# Editing a nanobody against a DUF2116 family Zn-ribbon protein

The target is a DUF2116 family Zn-ribbon domain-containing protein from Bacteroidota.

Target sequence: MEPKTCLHCSKELVGRADKKFCDNQCRNEYNNTQNGTSNNYIRKVNRIIKMNRNILAELTPKDKSIKVTQKELTKLGFSFEYFTNTYTTKAEKTYFFCYEYGYLDLGSNYFALVYNKSYFEEK

Starting nanobody, numbered sequentially rather than by an antibody scheme: EVQLVESGGGVVQPGGSLRLSCVASRITIGGEIMAWYRQTPGNQRDWLATIILEDYKDYADSVKGRFTVSRDNAKNTVYLQMNSLRPEDTALYYCRDELSGYWGQGTLVTVSS

Folding the sequences together gives this model.
Amino acid sequence: MEPKTCLHCSKELVGRADKKFCDNQCRNEYNNTQNGTSNNYIRKVNRIIKMNRNILAELTPKDKSIKVTQKELTKLGFSFEYFTNTYTTKAEKTYFFCYEYGYLDLGSNYFALVYNKSYFEEK
Amino acid sequence: EVQLVESGGGVVQPGGSLRLSCVASRITIGGEIMAWYRQTPGNQRDWLATIILEDYKDYADSVKGRFTVSRDNAKNTVYLQMNSLRPEDTALYYCRDELSGYWGQGTLVTVSS
């Protein structure tokens, strides 16, 4: 009743009822096809977030916070679309972080950039 | 790692003024967002004012126009200037480093005639 054919090559399968592939080669090729697009996207987003982090690191001193414009960030290739996490303070101010560096919208196209010294420490 | 020490609290008559200070340890670089809160017995801490860098300030409606937050980065100190004090301003006042989440121990302000 259920298909007894390989999910990759469509040849008839022999063996256990839960068998899905002829061999490891067919299983690997099927999995590579299914995962290729998503893996490429995941790598693209990781690269963008890493680029964002590097831009913030170049601009942000480790011993103080600075103010920059939105244009300064976008000129360097910064993407506001991707980040690793947010932190909302009790005063309802929300930082967006790309790893240990963060940015906070100050309004009027200005941002405060910050370095979180505690990022690699367990809290 | 963050050490915050408030001072300047005391007893003052209604309509009076006080200036609170909060000294932060240099080891805790945070401090780009510093905030003042207050707490009355049996209640949670209420946010009062926030200063981001030196020139971005925000206030709760209950204190807007009467309280002013400021900072002196050379001294690692944040100030809360409290004017036109009212009896309902009586509370324990705290500063907080909003990024690290650490609090000071508080300084008591009492407004009574």

All structures and binding effects here are computed, not measured, and may be mistaken.

## Design 1: I33Y and E98L

Combining I33Y in CDR1 with E98L in CDR3 is predicted to weaken binding greatly relative to the starting nanobody, our reference. Binder I33 rests against target Y95 and L104, while E98 lies along target T89 and hydrogen-bonds to the backbone of K90. Tyrosine may crowd the first site, and a leucine side chain cannot make that hydrogen bond. The variant has no reliable placement, so both explanations are inferences.

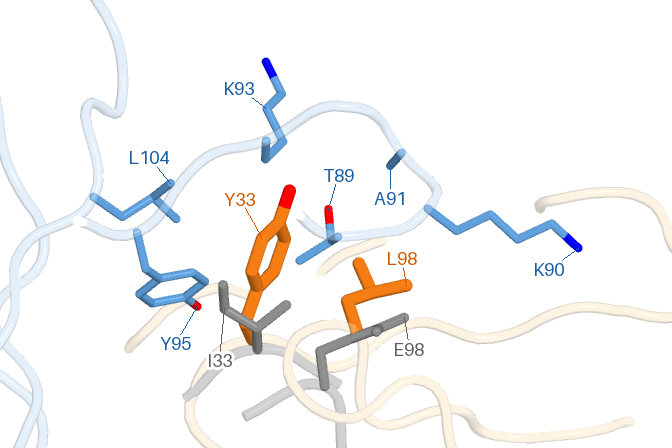
I33Y and E98L near target T89, K90, Y95 and L104, with old side chains gray, new ones orange and target residues blue. Only one of the repeated predictions is pictured each time, with dashes for its possible hydrogen bonds; the text counts only contacts that most of the models share.

## Design 2: D55G and Y56V

The CDR2 pair D55G and Y56V ranks far worse. In the reference both residues hold target K67, D55 by a salt bridge and Y56 by a hydrogen bond, and Y56 also leans on target L106. Glycine and valine offer neither the charge nor the hydroxyl, which may be why no convincing complex emerges.

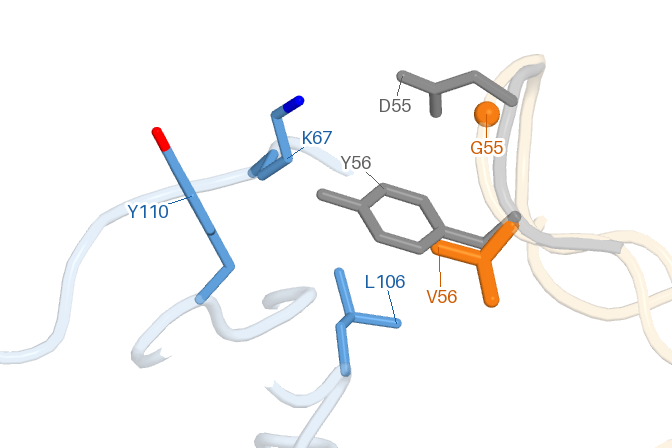
D55G and Y56V overlaid on the reference pose, beside target K67, L106 and Y110.

## Design 3: I52M and E98Y

With I52M in CDR2 and E98Y in CDR3, the nanobody is a much poorer predicted binder. Its I52 ordinarily meets L104 and L106, hydrophobic strand residues of the target. Methionine is also hydrophobic but more flexible, and tyrosine puts a large ring where glutamate reaches the target backbone. Either could spoil the fit, but the new contacts are too uncertain to read.

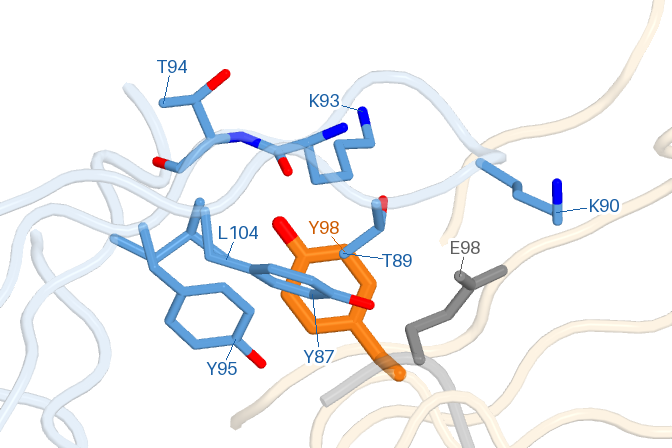
E98Y superimposed on the reference pose, near target Y87, T89 and K90.

## Design 4: E32S and I52F

The calculation strongly disfavors E32S in CDR1 together with I52F. Binder E32 only grazes target S65 and Y95, so serine has little direct contact to lose. Phenylalanine may be too bulky against target L104 and L106, although without a dependable model of the variant I cannot assign the loss to either edit.

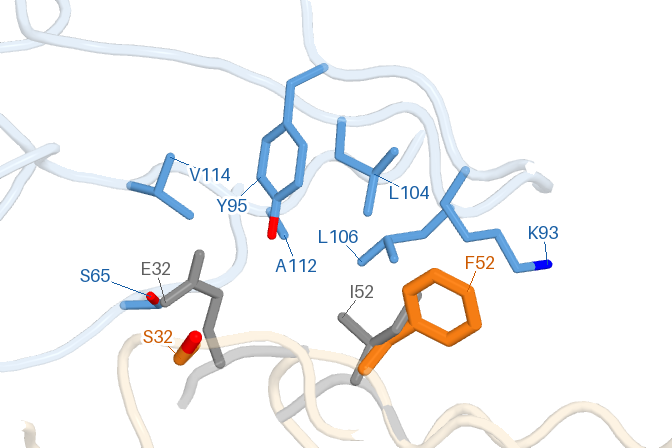
E32S and I52F laid over the reference pose, with target S65, Y95, L104 and L106.

## Design 5: I52L and L99F

I52L in CDR2 with L99F in CDR3 is predicted to strengthen binding greatly, and this design becomes the reference. The nanobody shifts on the target. Binder residue 52 leaves target L104 and L106 for S65, Y95 and V114. Binder F99 keeps the leucine's contacts with target Y95 and F97 and extends to V114 and N116.

CDR1 also engages target K117, through I27 and the backbone of G30, and framework W47 reaches target K90. In exchange, binder I33, R96 and E98 lose their packing against target L104, K90 and T89, respectively. Leucine branches farther from the backbone than isoleucine, which may permit this seating, while the phenyl ring adds surface. This comparison cannot separate the two effects.

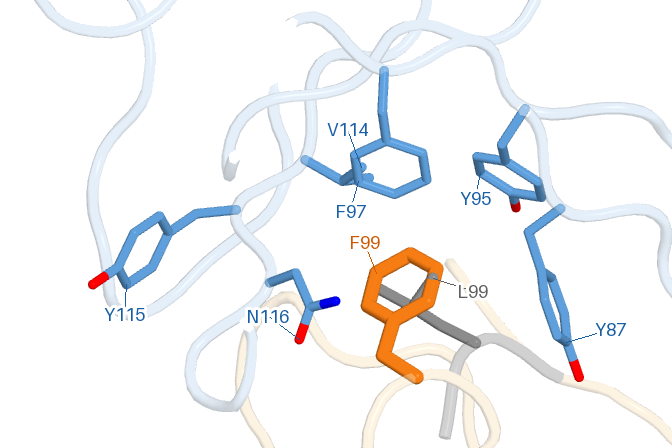
L99F among target Y87, Y95, F97, V114 and N116.

## Design 6: G31Q and D55Q

Against the new reference, G31Q in CDR1 with D55Q in CDR2 ranks far worse. The backbone of binder G31 hydrogen-bonds to target S65, and adding a side chain may disturb that close approach. At 55, a neutral amide cannot preserve the salt bridge to target K67. Where this variant would sit is unresolved.

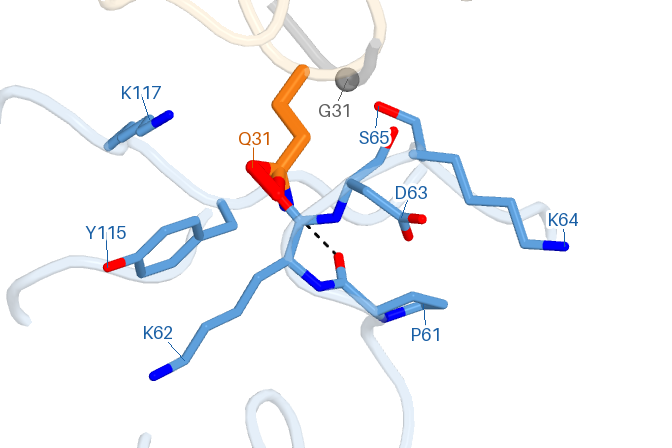
G31Q beside the target stretch from P61 to S65, with Y115 and K117.

## Design 7: L52Y and Y56V

L52Y and Y56V, both in CDR2, are computed to be highly unfavorable together. In the shifted reference, binder Y56 covers target L104 and L106 and hydrogen-bonds to K93. Valine probably falls short of that surface, while tyrosine may overfill the place L52 occupies by target S65, Y95 and V114. No trustworthy pose is available to check either idea.

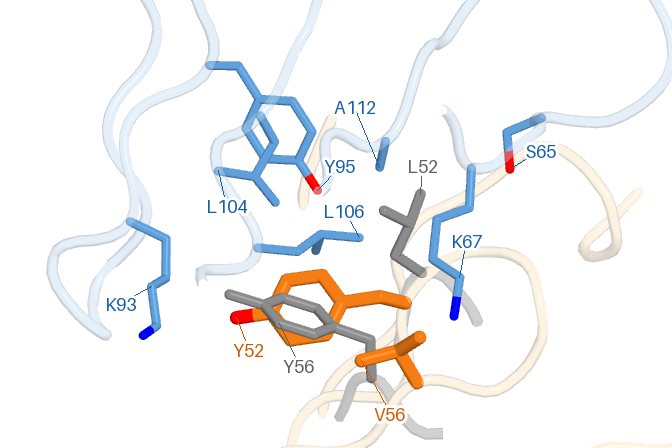
L52Y and Y56V with target S65, K93, Y95, L104 and L106.

## Design 8: G31F and L52I

Introducing G31F along with the reversion L52I gives a far poorer predicted binder, with no well-defined position on the target. A ring at binder position 31 could disrupt the backbone hydrogen bond to target S65. Isoleucine, though accommodated in the starting complex, may suit the shifted one less well than leucine.

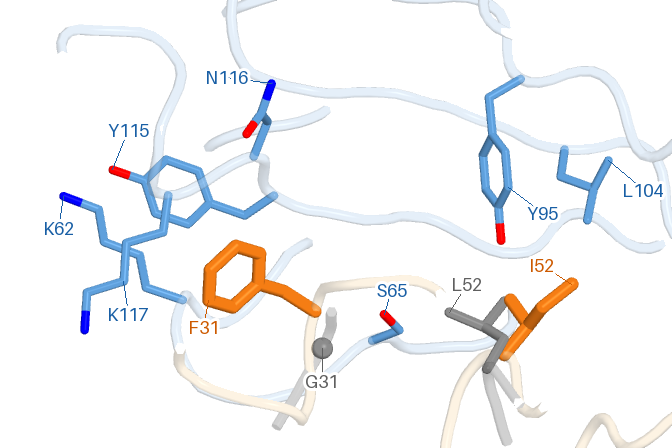
G31F and L52I near target K62, S65, Y95 and Y115.

## Design 9: L52I and L53S

Pairing L52I with its CDR2 neighbor L53S is also predicted to weaken binding sharply. The two binder leucines both touch target S65, and L53 lies against K67 as well. Lysine has a hydrocarbon stem that leucine can cover better than a small polar serine. Lost packing is therefore plausible, though the variant's geometry is uncertain.

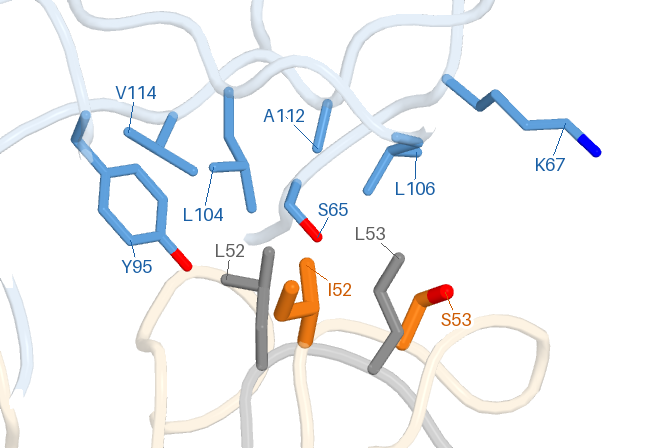
L52I and L53S facing target S65, K67, Y95 and V114.

## Design 10: L53P and Y56V

L53P with Y56V is strongly disfavored. Binder P53 gives up target K67 and sits against S65, Y95 and V114. V56 still touches target K93 but loses the hydrogen bond and the contacts with L104 and L106.

Farther away, binder T28, G30 and G31 lose backbone hydrogen bonds to the target. New contacts, including a hydrogen bond from binder E54 to target S65, apparently do not compensate. Every design carrying Y56V has fared badly, which suggests the tyrosine matters, though each has a second edit.

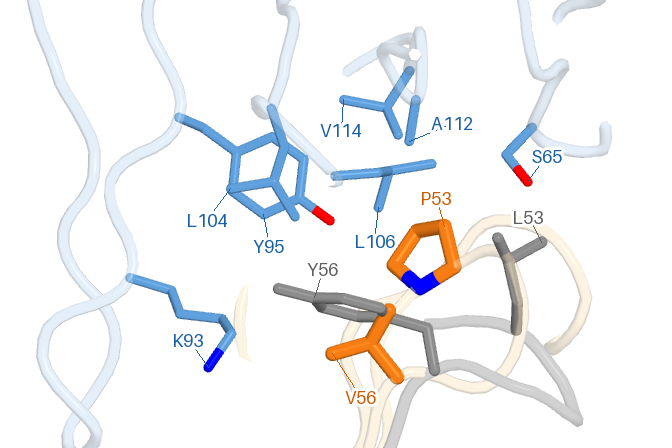
L53P and Y56V with target S65, K93, Y95, L104 and L106.

## Design 11: G30S and E32R

The CDR1 edits G30S and E32R together rank far below the reference. Both original residues engage target K117, G30 through its backbone and E32 through a salt bridge. Arginine would put a positive charge beside that lysine, and serine may restrict the loop's shape. The prediction settles on no clear arrangement.

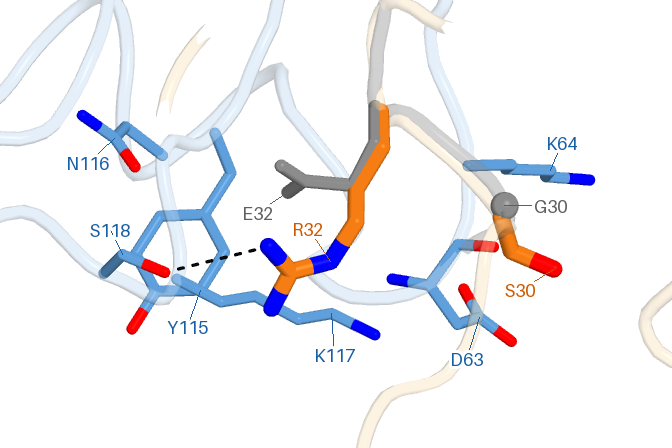
G30S and E32R near target D63, K64, Y115 and K117.

## Design 12: D55A and Y102Q

D55A in CDR2 plus Y102Q in CDR3 is computed to be very unfavorable, and the complex is poorly defined. Binder Y102 makes only marginal contact with target E121, whereas D55 pairs with target K67. Removing the salt bridge seems the likelier cause, though a role for Y102 is not excluded.

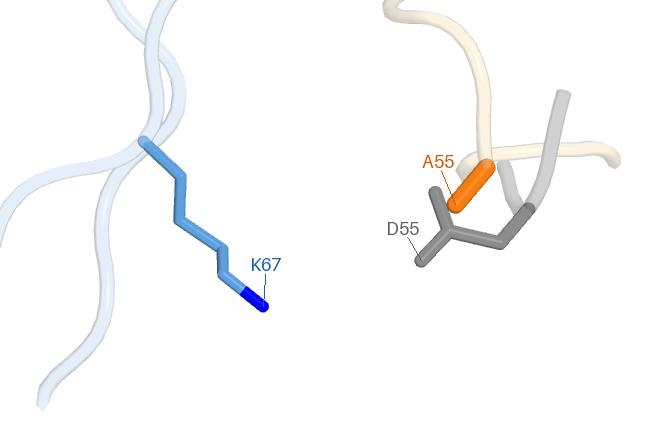
D55A opposite target K67.

## Design 13: D55Q and D58W

Replacing two CDR2 aspartates through D55Q and D58W makes a much poorer predicted binder. Q55 scarcely reaches target K67. W58 keeps contact with target A91 and K93 but cannot form the salt bridge to K93. Binder L52 also loses its packing against target S65 and Y95. Despite a few gains elsewhere, these two target lysines appear to prefer acidic partners.

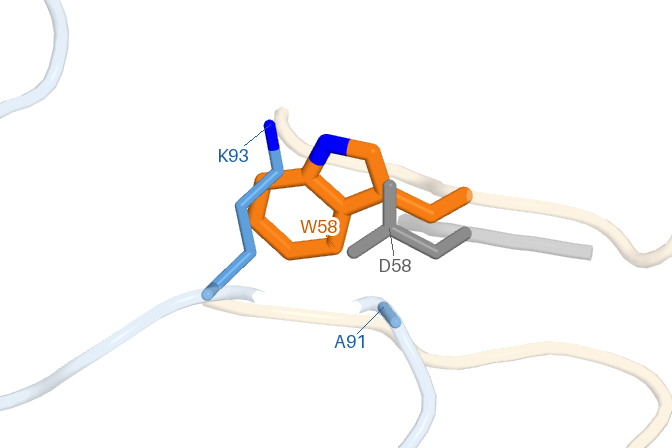
D58W beside target A91 and K93.

## Design 14: F99L and S100D

In CDR3, F99L with S100D ranks worse, so the reference stays. Binder L99 retains target F97 and N116 and trades Y95 and V114 for Y87. Residue 100 exchanges a backbone hydrogen bond to target K123 for hydrogen bonds and packing at S118, and binder G30 loses its bond to target K117. With gains and losses so mixed, the contacts do not clearly explain the decline.

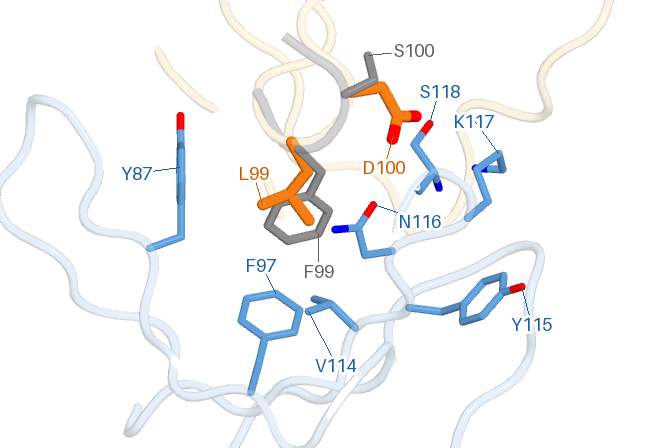
F99L and S100D with target Y87, F97, N116 and S118.

## Design 15: E32Q and F99L

E32Q with F99L is favored by the calculation, and both edits pass into the reference. Binder L99 again contacts target Y87, F97 and N116. Q32 gives up the salt bridge to target K117 but stays against that residue and hydrogen-bonds to the backbone of Y115. Binder G30 and G31 lose their backbone bonds to the target.

Since F99L also appears in the poorer design 14, E32Q is the likelier source of the gain, although it is never tested alone. Its amide can donate a hydrogen bond to a backbone carbonyl, as a carboxylate cannot, and may cost less to remove from water.

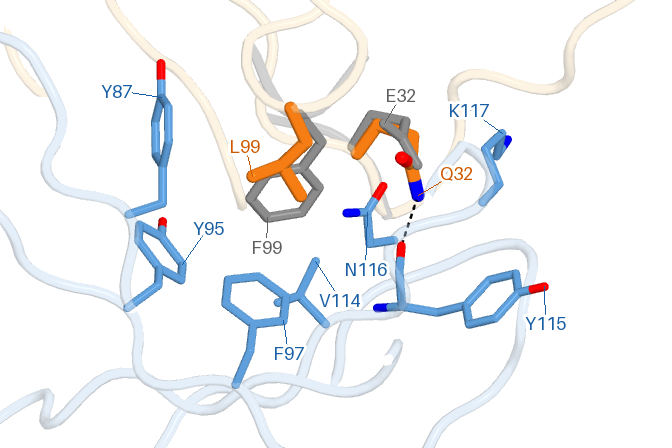
E32Q and F99L among target Y87, F97, Y115, N116 and K117.

## Design 16: T28D and G31F

T28D and G31F in CDR1 are together predicted to weaken binding substantially. Binder residue 28 leaves target K117 and only brushes K62 and D63. F31 spreads over target T60 through S65 and Y115, where glycine made little contact. Meanwhile, binder Q32 loses its packing with target K117, and L52 with target S65. The ring may gain its surface at the expense of more useful contacts, and the aspartate may be unwelcome near target D63.

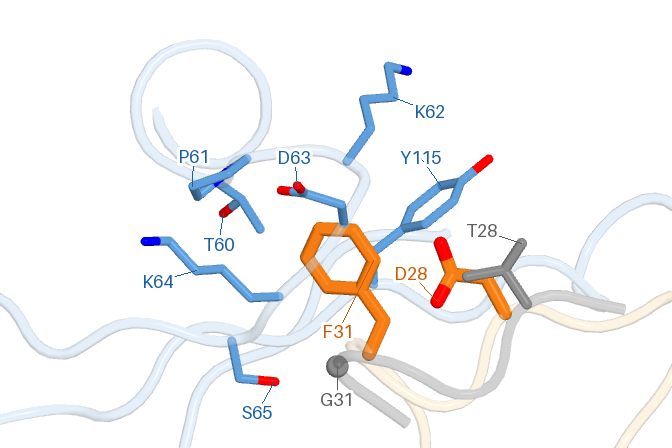
T28D and G31F alongside target T60 through S65 and Y115.

## Design 17: L53D and L99P

L53D in CDR2 with L99P in CDR3 ranks far worse. Binder D53 forms a salt bridge to target K67, but P99 meets only V114, abandoning Y87, F97 and N116. The nanobody moves: framework Q44 and R45 hydrogen-bond to target K90 as Y37 and W47 release it, and L52 loses target Y95. Proline's short reach and constrained backbone may unseat CDR3, though the new charge could also drive the shift.

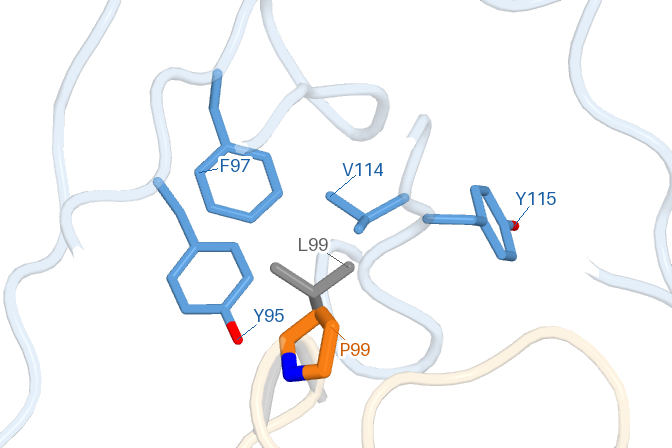
L99P with the earlier binder overlaid on the new pose, near target Y95, F97, V114 and Y115.

## The resulting nanobody and the target's preferences

The best predicted binder is design 15, which ranks far above the start. It differs only by E32Q and I52L, since position 99 has returned to leucine.

Final sequence: EVQLVESGGGVVQPGGSLRLSCVASRITIGGQIMAWYRQTPGNQRDWLATILLEDYKDYADSVKGRFTVSRDNAKNTVYLQMNSLRPEDTALYYCRDELSGYWGQGTLVTVSS

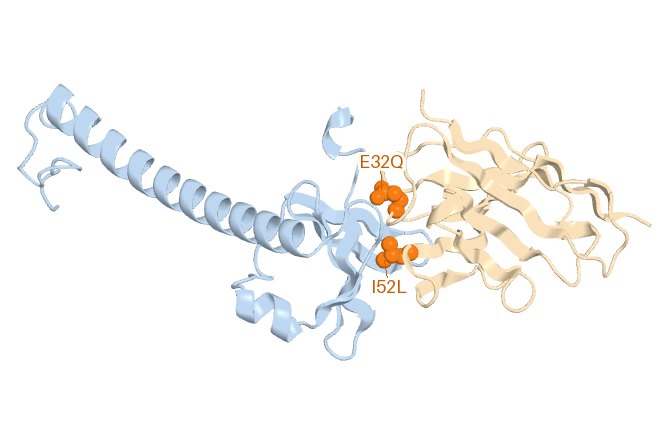
The whole final complex, with the target pale blue, the binder pale orange and the side chains changed by E32Q and I52L as orange spheres.

Because edits come in pairs, preferences at single positions remain inferences. Over the target's strands, the predictions favor moderately sized hydrophobic side chains: binder L52 and I33 against target Y95, L53 along K67, and L99 against Y87 and F97. Phenylalanine is also accommodated at 99.

They also favor partners for the target's lysines. Binder D55 and D58 pair with K67 and K93, Y56 bonds to K93 while covering L104 and L106, and framework Y37 and W47 lie against K90. Binder I27, T28 and Q32 meet target K117, with the neutral Q32 also bonding to the Y115 backbone. In CDR3, E98 and Y102 supply hydrogen bonds to target Y87 and E121.

The predictions disfavor designs that remove the binder's acids at 55, 58 or 98, shorten Y56, put aromatic rings at 33 or 52, or enlarge the glycines at 30 and 31. The same holds for arginine at 32, small polar residues at 53, and proline at 53 or 99. Extra bulk tends to rank poorly when existing contacts are lost along with it.